Scientist: The target is a DUF5776 domain-containing protein from Rummeliibacillus sp. TYF005, possibly just one domain of it. The binder is an antibody Fv, with heavy (HC) and light (LC) chains each numbered sequentially.

Target: MNRRNAEKRLFDTPVKKSTSKDSPQVGTNTYYTTNPGKVKLLASCNLYTSVEFNDKTKSGLSYPKGTVFTVNGIKKSKNGVPRLIVSNGKFVLTANKEYVKKV

Starting design: VH: EVQLVESGGGVVQPGGSLRLSCVASGFTFSDYDMNWVRQAPGKGLEWVAFVEYEDGQEYYAESVRGRFTISRDDSKNTVFLQMDSLRPEDTAIYYCAKDTEYKTSRGATFYFDHWGQGTLVTVSS VL: QSALTQPASVSGSPGQSITISCTGTSSDVGSSFPASWYRQHPGEAPKAIIFDVSKRPSGISNRFSGSKFGNTASLTISGLQAEDEADYYCAAYAANTNLLFGGGTKVTVL

Predicted complex (target, then binder):
Amino acid sequence: MNRRNAEKRLFDTPVKKSTSKDSPQVGTNTYYTTNPGKVKLLASCNLYTSVEFNDKTKSGLSYPKGTVFTVNGIKKSKNGVPRLIVSNGKFVLTANKEYVKKV
Amino acid sequence: EVQLVESGGGVVQPGGSLRLSCVASGFTFSDYDMNWVRQAPGKGLEWVAFVEYEDGQEYYAESVRGRFTISRDDSKNTVFLQMDSLRPEDTAIYYCAKDTEYKTSRGATFYFDHWGQGTLVTVSS
Amino acid sequence: QSALTQPASVSGSPGQSITISCTGTSSDVGSSFPASWYRQHPGEAPKAIIFDVSKRPSGISNRFSGSKFGNTASLTISGLQAEDEADYYCAAYAANTNLLFGGGTKVTVL
Repeated sequence: MNRRNAEKRLFDTPVKKSTSKDSPQVGTNTYYTTNPGKVKLLASCNLYTSVEFNDKTKSGLSYPKGTVFTVNGIKKSKNGVPRLIVSNGKFVLTANKEYVKKV
Repeated sequence: EVQLVESGGGVVQPGGSLRLSCVASGFTFSDYDMNWVRQAPGKGLEWVAFVEYEDGQEYYAESVRGRFTISRDDSKNTVFLQMDSLRPEDTAIYYCAKDTEYKTSRGATFYFDHWGQGTLVTVSS
Repeated sequence: QSALTQPASVSGSPGQSITISCTGTSSDVGSSFPASWYRQHPGEAPKAIIFDVSKRPSGISNRFSGSKFGNTASLTISGLQAEDEADYYCAAYAANTNLLFGGGTKVTVL
């Protein structure tokens, strides 16, 4: 699926056990749902190659707490979870407010 | 064999426009992001723009944002770069580059696995 | 503008080994710095010779090897040959930009 690498998802886990959004409600206080412009990391974070976060989409890039990202856009995973597009469009960062803060 | 062939370069005055094309063959074009990279005379390489294979979303280096427009036509295996409001500092050889993803023990990575021969853009007064 | 620092030139004699350094910062290339390397002969397009620090694309001689320590990536060319005379660029993705290239290193074979 995803814009970069849907075919590269890991097949070693039951990634699709749920066909519906059964996580915390999307669009509440958990995630940024509109482009925050810039965010600062509250903890060390990995970047991903897709809006689907798993071991196959985990990139070789990680950044320490305090790193500031310019957000190039926002897209949703299959389960409706918002994700932040960074690195001039090349990578994906969590939109979870536990890990990133609008600055 | 993967081939990327750029065209559309030329000489133009500041403020002018040019449209570059890159025709691809030897791979499933619609499965890959496509990039433009430029190299000013005697200088190094600078990433300019890329367009996503799936959604066609466009992304730009800050130095060209608002002046350049990248696009793709998957039916023609072609990526384009419309360059408007050209400046002398835009003078460069413009390369088309295909990136590819490779899964490693460190995670997924990308690199520009194929490059075209380039097309020269000269912006001179 | 490059946040990846390379020496402007490196030279060696045929048969010797040379090493080209490429240094970034954690705020630019992050903690993992999965560097790639591109060779450019005069008048030609760049060609990928190393990706993900140490991997060689198909068709690239094992005389080319890559390594990394901290925020410094290194390209080593062993058994130096006349055809290795070229410009070499390191590259890595950055937090706030797409692929970021180093300034390039001219390799001269003496």

Where does it sit?

Colleague: On a patch of loops and strands. The LC meets target residues from Gly60 to Thr70, the HC reaches Thr49 and Lys75, and both touch the stretch from Ser87 to Phe91. All structures and outcomes here are computed, not measured.

Scientist: How would you describe the impact of LC T97H on binding?

Colleague: Positive, the predictions say, so it carries forward. The contacts don't explain why: like the threonine, histidine only grazes target Ser87 and Asn88, and HC Glu54 loses its contact with target Asn2.

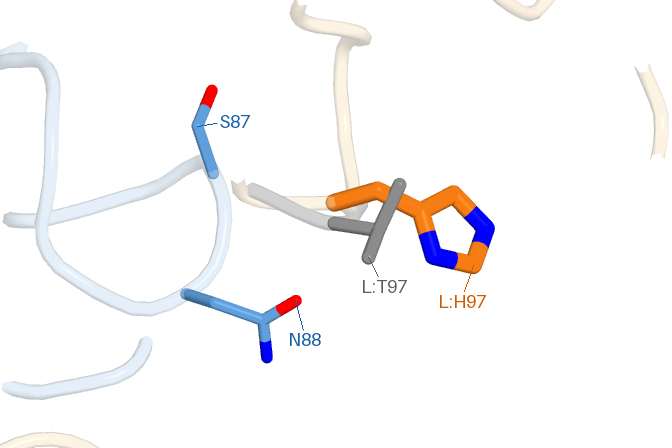
LC T97H near target Ser87 and Asn88, with the old side chain gray, the new one orange and target residues blue. The close-ups each come from a single predicted structure, whose polar contacts are dashed; the text follows the consensus of the predictions, so the two can differ.

Scientist: Summarise the binding consequence of HC F110Y.

Colleague: Predicted binding is about unaltered, so Phe stays. Either ring in this CDR-H3 position rests against target Thr49, Lys90 and Phe91, and the added hydroxyl seems to offer little here.

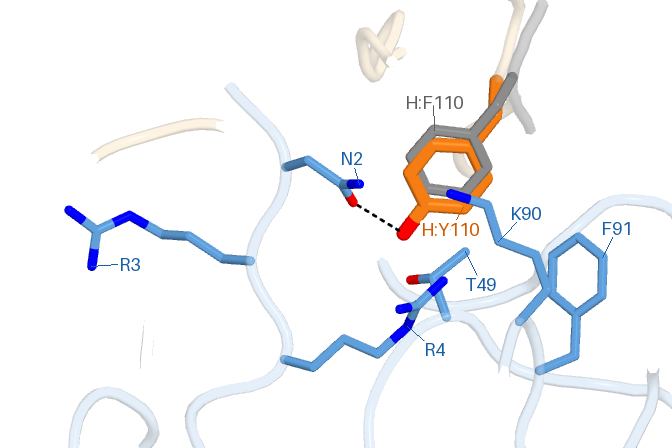
HC F110Y with target Thr49, Lys90 and Phe91.

Scientist: Does HC E52Q+A108S+F110Y hurt or help?

Colleague: It helps in the model, and becomes the best design so far. In CDR-H2, Gln52 trades glutamate's salt bridge with target Lys75 for hydrogen bonds to that lysine and the Gly89 backbone; an amide can donate as well as accept. Ser108 keeps the backbone bond to target Lys58, and Tyr110 packs as before. F110Y alone made little difference, but no single edit can be credited.

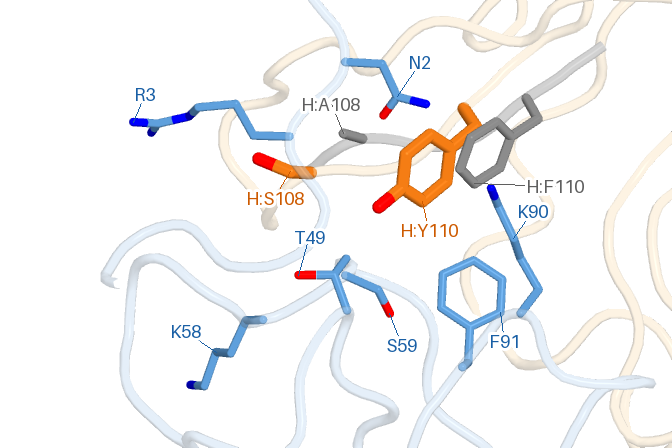
HC F110Y and A108S with target Thr49, Lys58, Lys90 and Phe91.

Scientist: Could you tell me whether LC N96T improves affinity?

Colleague: No, predicted affinity drops. Asn96, in CDR-L3, hydrogen-bonds to the backbone of target Val68 and Thr70 and lies against Phe69. Threonine barely reaches that strand, probably because it is shorter, and LC Ala95 also loses a bond to target Ser87.

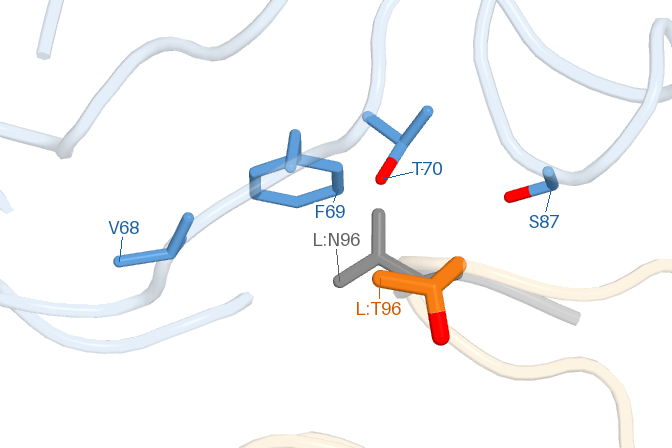
LC N96T with target Val68, Phe69, Thr70 and Ser87.

Scientist: Is binding enhanced by HC Y110R?

Colleague: No, it is predicted to be greatly diminished. Arginine gives up the ring's packing on target Thr49 and Phe91. It still touches Lys90, but that brings two positive charges together, which likely adds to the cost.

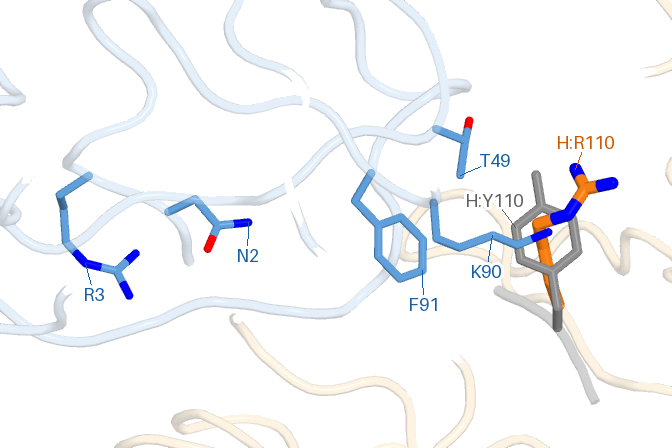
HC Y110R with target Thr49, Lys90 and Phe91.

Scientist: Is LC A95R an upgrade?

Colleague: No, a predicted downgrade. Arginine keeps alanine's backbone bonds to target Tyr63 and Ser87 and extends its packing from Tyr63 and Phe69 to Thr67 and Val68. However, it bonds to the Val68 backbone while LC Asn96 loses that same bond, so it may be displacing a better-placed neighbour.

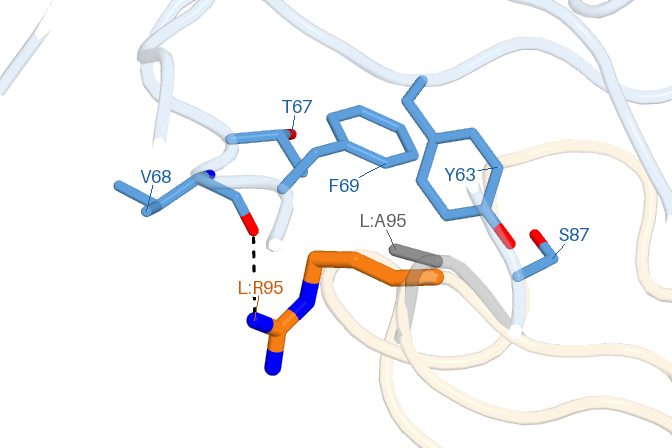
LC A95R with target Tyr63, Thr67, Val68, Phe69 and Ser87.

Scientist: What impact does HC Y110P have?

Colleague: Strongly negative, by the predictions. The ring's contacts with target Thr49, Lys90 and Phe91 disappear, and proline makes no lasting ones. HC Ser108 shifts its backbone bond from target Lys58 to Ser59, and HC Phe50 leaves Lys90. Together with the arginine mutant, this suggests the position needs an aromatic ring.

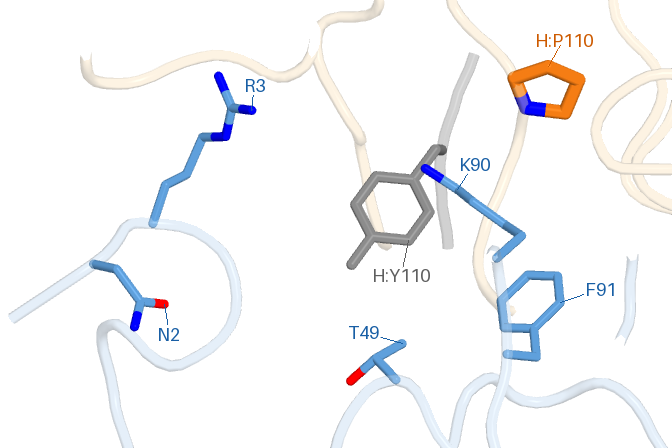
HC Y110P with target Thr49, Lys90 and Phe91.

Scientist: Sum up what LC P34I does to binding.

Colleague: Enhanced binding is predicted, making this the best design so far. Proline in CDR-L1 touches target Leu61, whereas isoleucine covers Gly60 too. Its branched nonpolar side chain plausibly fits that loop better, although LC Asn96 stops packing on target Phe69.

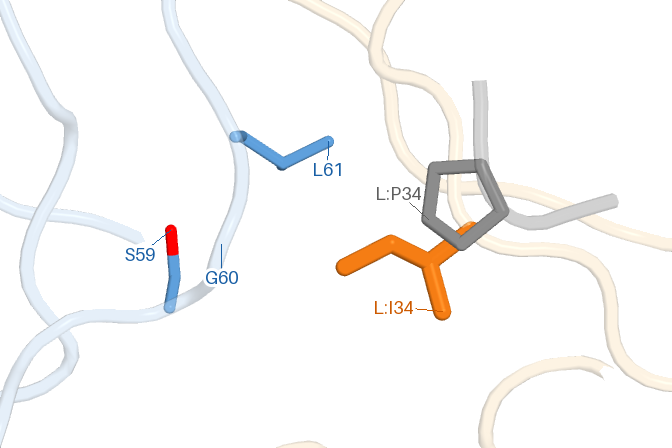
LC P34I with target Ser59, Gly60 and Leu61.

Scientist: Say whether HC R106G hurts or helps.

Colleague: Neither, in the model, so Arg stays. This CDR-H3 arginine only brushes target Asp55 and Lys58, and glycine still brushes Asp55. With no salt bridge to lose, the side chain appears dispensable.

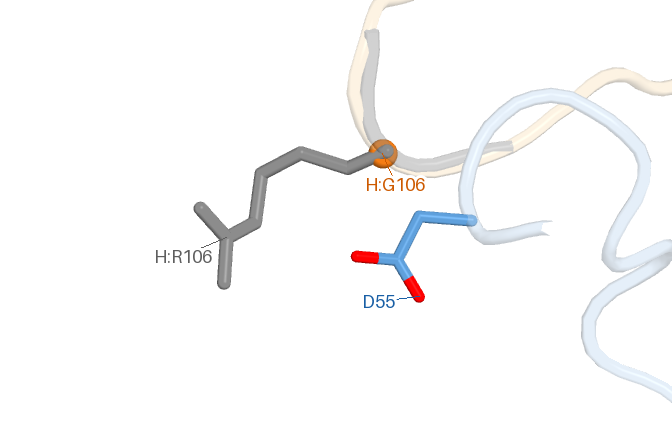
HC R106G near target Asp55.

Scientist: Does LC A95L+N96I+N98A improve affinity?

Colleague: No, predicted affinity drops sharply. Leu95 packs on target Tyr63, Thr67 and Phe69 but lacks alanine's backbone bonds. Ile96 swaps the bonds to target Val68 and Thr70 for a backbone bond to Asn88. Ala98 loses asparagine's bonds to the backbone of target Ser87 and Asn88, and its packing on Lys90. The edits can't be separated, but nonpolar contact seems a poor substitute for this network.

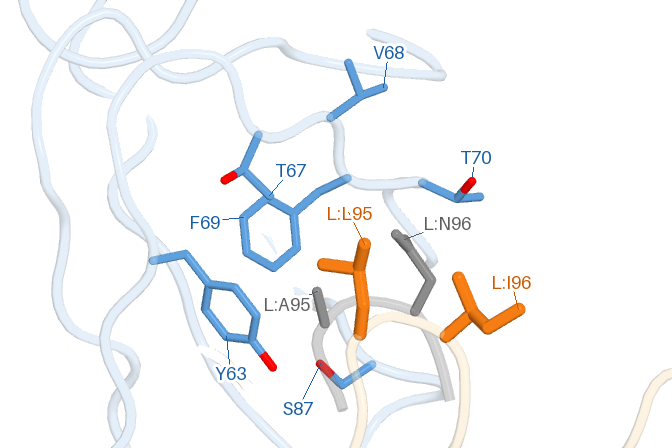
LC A95L and N96I with target Tyr63, Thr67, Val68, Phe69, Thr70 and Ser87.

Scientist: Does LC N96D enhance binding?

Colleague: No, computed binding is diminished. Aspartate packs on target Phe69 and Thr70 and hydrogen-bonds to Thr70, but the Val68 bond goes. It has asparagine's shape without the amide hydrogens, which may be the reason. HC Glu101 and Ser108 also lose bonds to target Thr49.

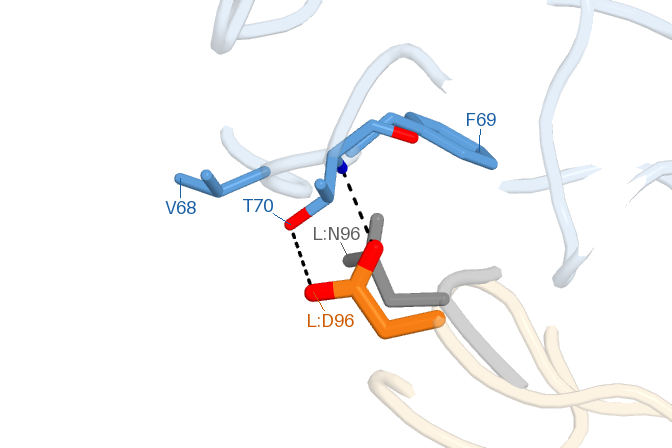
LC N96D with target Val68, Phe69 and Thr70, the old binder laid onto the new pose.

Scientist: Would LC N98D be an upgrade?

Colleague: No, a large downgrade in the model. Asn98 bonds to the backbone of target Ser87 and Asn88 and rests on Lys90. Aspartate barely meets any of them and forms no salt bridge with the lysine. HC Tyr60 also loses its bond to target Asn88. This loop seems to call for a neutral side chain that can donate a hydrogen bond.

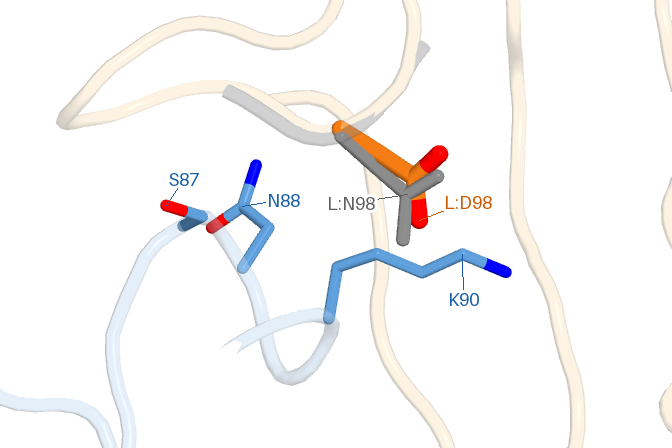
LC N98D with target Ser87, Asn88 and Lys90.

Scientist: How would you describe the impact of HC R106D + LC N96L+N98Q?

Colleague: Very negative, as predicted binding goes. HC Asp106 stays as peripheral as arginine. LC Leu96 packs on target Phe69 but loses both strand hydrogen bonds. LC Gln98 keeps the Lys90 contact without the bonds to target Ser87 and Asn88, so the amide's reach may matter too. How the loss divides among the edits is unknown.

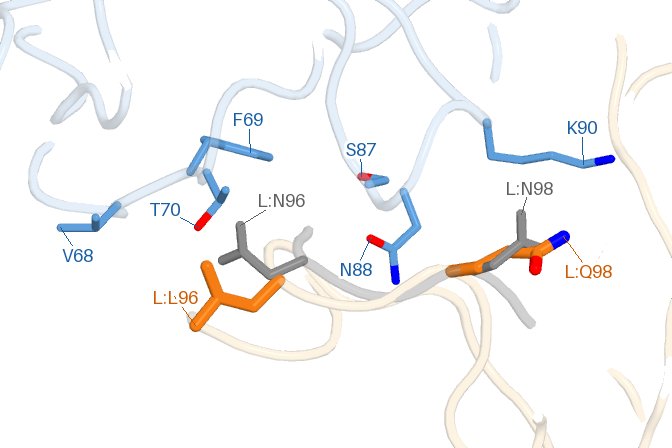
LC N96L and N98Q with target Val68, Phe69, Thr70, Ser87, Asn88 and Lys90.

Scientist: Summarise the consequence of HC Y59I + LC Y93F+N96P.

Colleague: Much reduced predicted binding, with a shifted pose. HC Ile59 keeps target Asn72 and Asn88 but loses the tyrosine's reach to Ile85 and Gly89. LC Phe93 stays on target Lys90 and Phe91 and adds contacts with Tyr63, Ser87 and Asn88. LC Pro96 loses the Val68 bond and holds Thr70 only through its own backbone. HC Gln52 loses both its hydrogen bonds, and no one edit can be blamed.

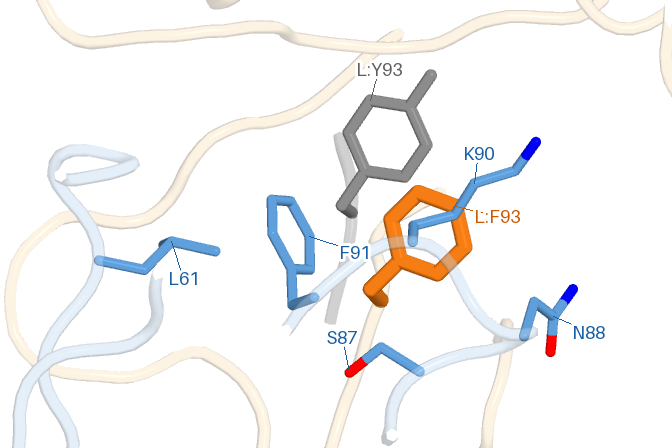
LC Y93F with target Leu61, Ser87, Asn88, Lys90 and Phe91.

Scientist: Does HC S105L hurt or help?

Colleague: Neither, according to the predictions, so Ser stays. Serine in CDR-H3 skims target Asp55 and Lys56, while leucine packs on Lys56. Leaning on a flexible lysine at the edge probably adds little.

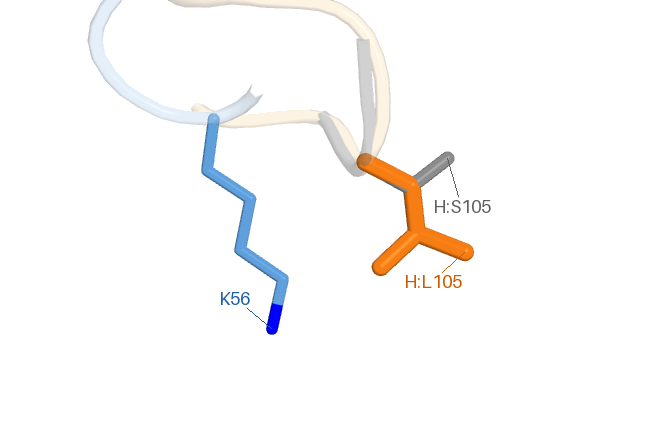
HC S105L with target Lys56.

Scientist: Which design is best overall?

Colleague: The one carrying HC E52Q+A108S+F110Y and LC P34I+T97H. It is predicted to bind far better than the start, with a confidently modelled interface.

Final design: VH: EVQLVESGGGVVQPGGSLRLSCVASGFTFSDYDMNWVRQAPGKGLEWVAFVQYEDGQEYYAESVRGRFTISRDDSKNTVFLQMDSLRPEDTAIYYCAKDTEYKTSRGSTYYFDHWGQGTLVTVSS VL: QSALTQPASVSGSPGQSITISCTGTSSDVGSSFIASWYRQHPGEAPKAIIFDVSKRPSGISNRFSGSKFGNTASLTISGLQAEDEADYYCAAYAANHNLLFGGGTKVTVL

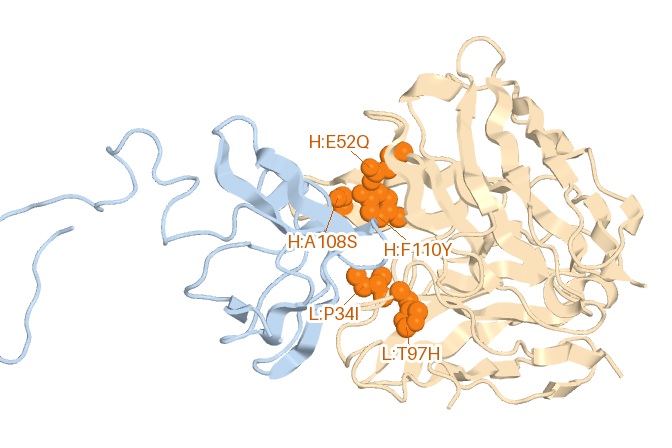
The whole final complex, with the target pale blue, the binder pale orange and side chains that differ from the start as orange spheres.

Scientist: So what does this target want from a binder?

Colleague: The predictions favor hydrogen bonds to its backbone from CDR-L3: LC Asn96 to target Val68 and Thr70, LC Asn98 to Ser87 and Asn88, and a small LC Ala95 beside Tyr63 and Phe69. They favor an aromatic ring at HC 110 against target Thr49, Lys90 and Phe91, and the nonpolar LC Ile34 over Gly60 and Leu61.

LC His97 is favored for unclear reasons, and HC Gln52 and Ser108 are supported only as part of their combination. HC Asp55 and Asp99 pair with target Lys75 and Lys90, and HC Tyr59 covers Ile85 and Gly89, though none is tested alone. HC 105 and 106 look tolerant.

The predictions argue against arginine or proline at HC 110, arginine at LC 95, and replacing the asparagine at LC 96 or 98, even with the similarly shaped aspartate.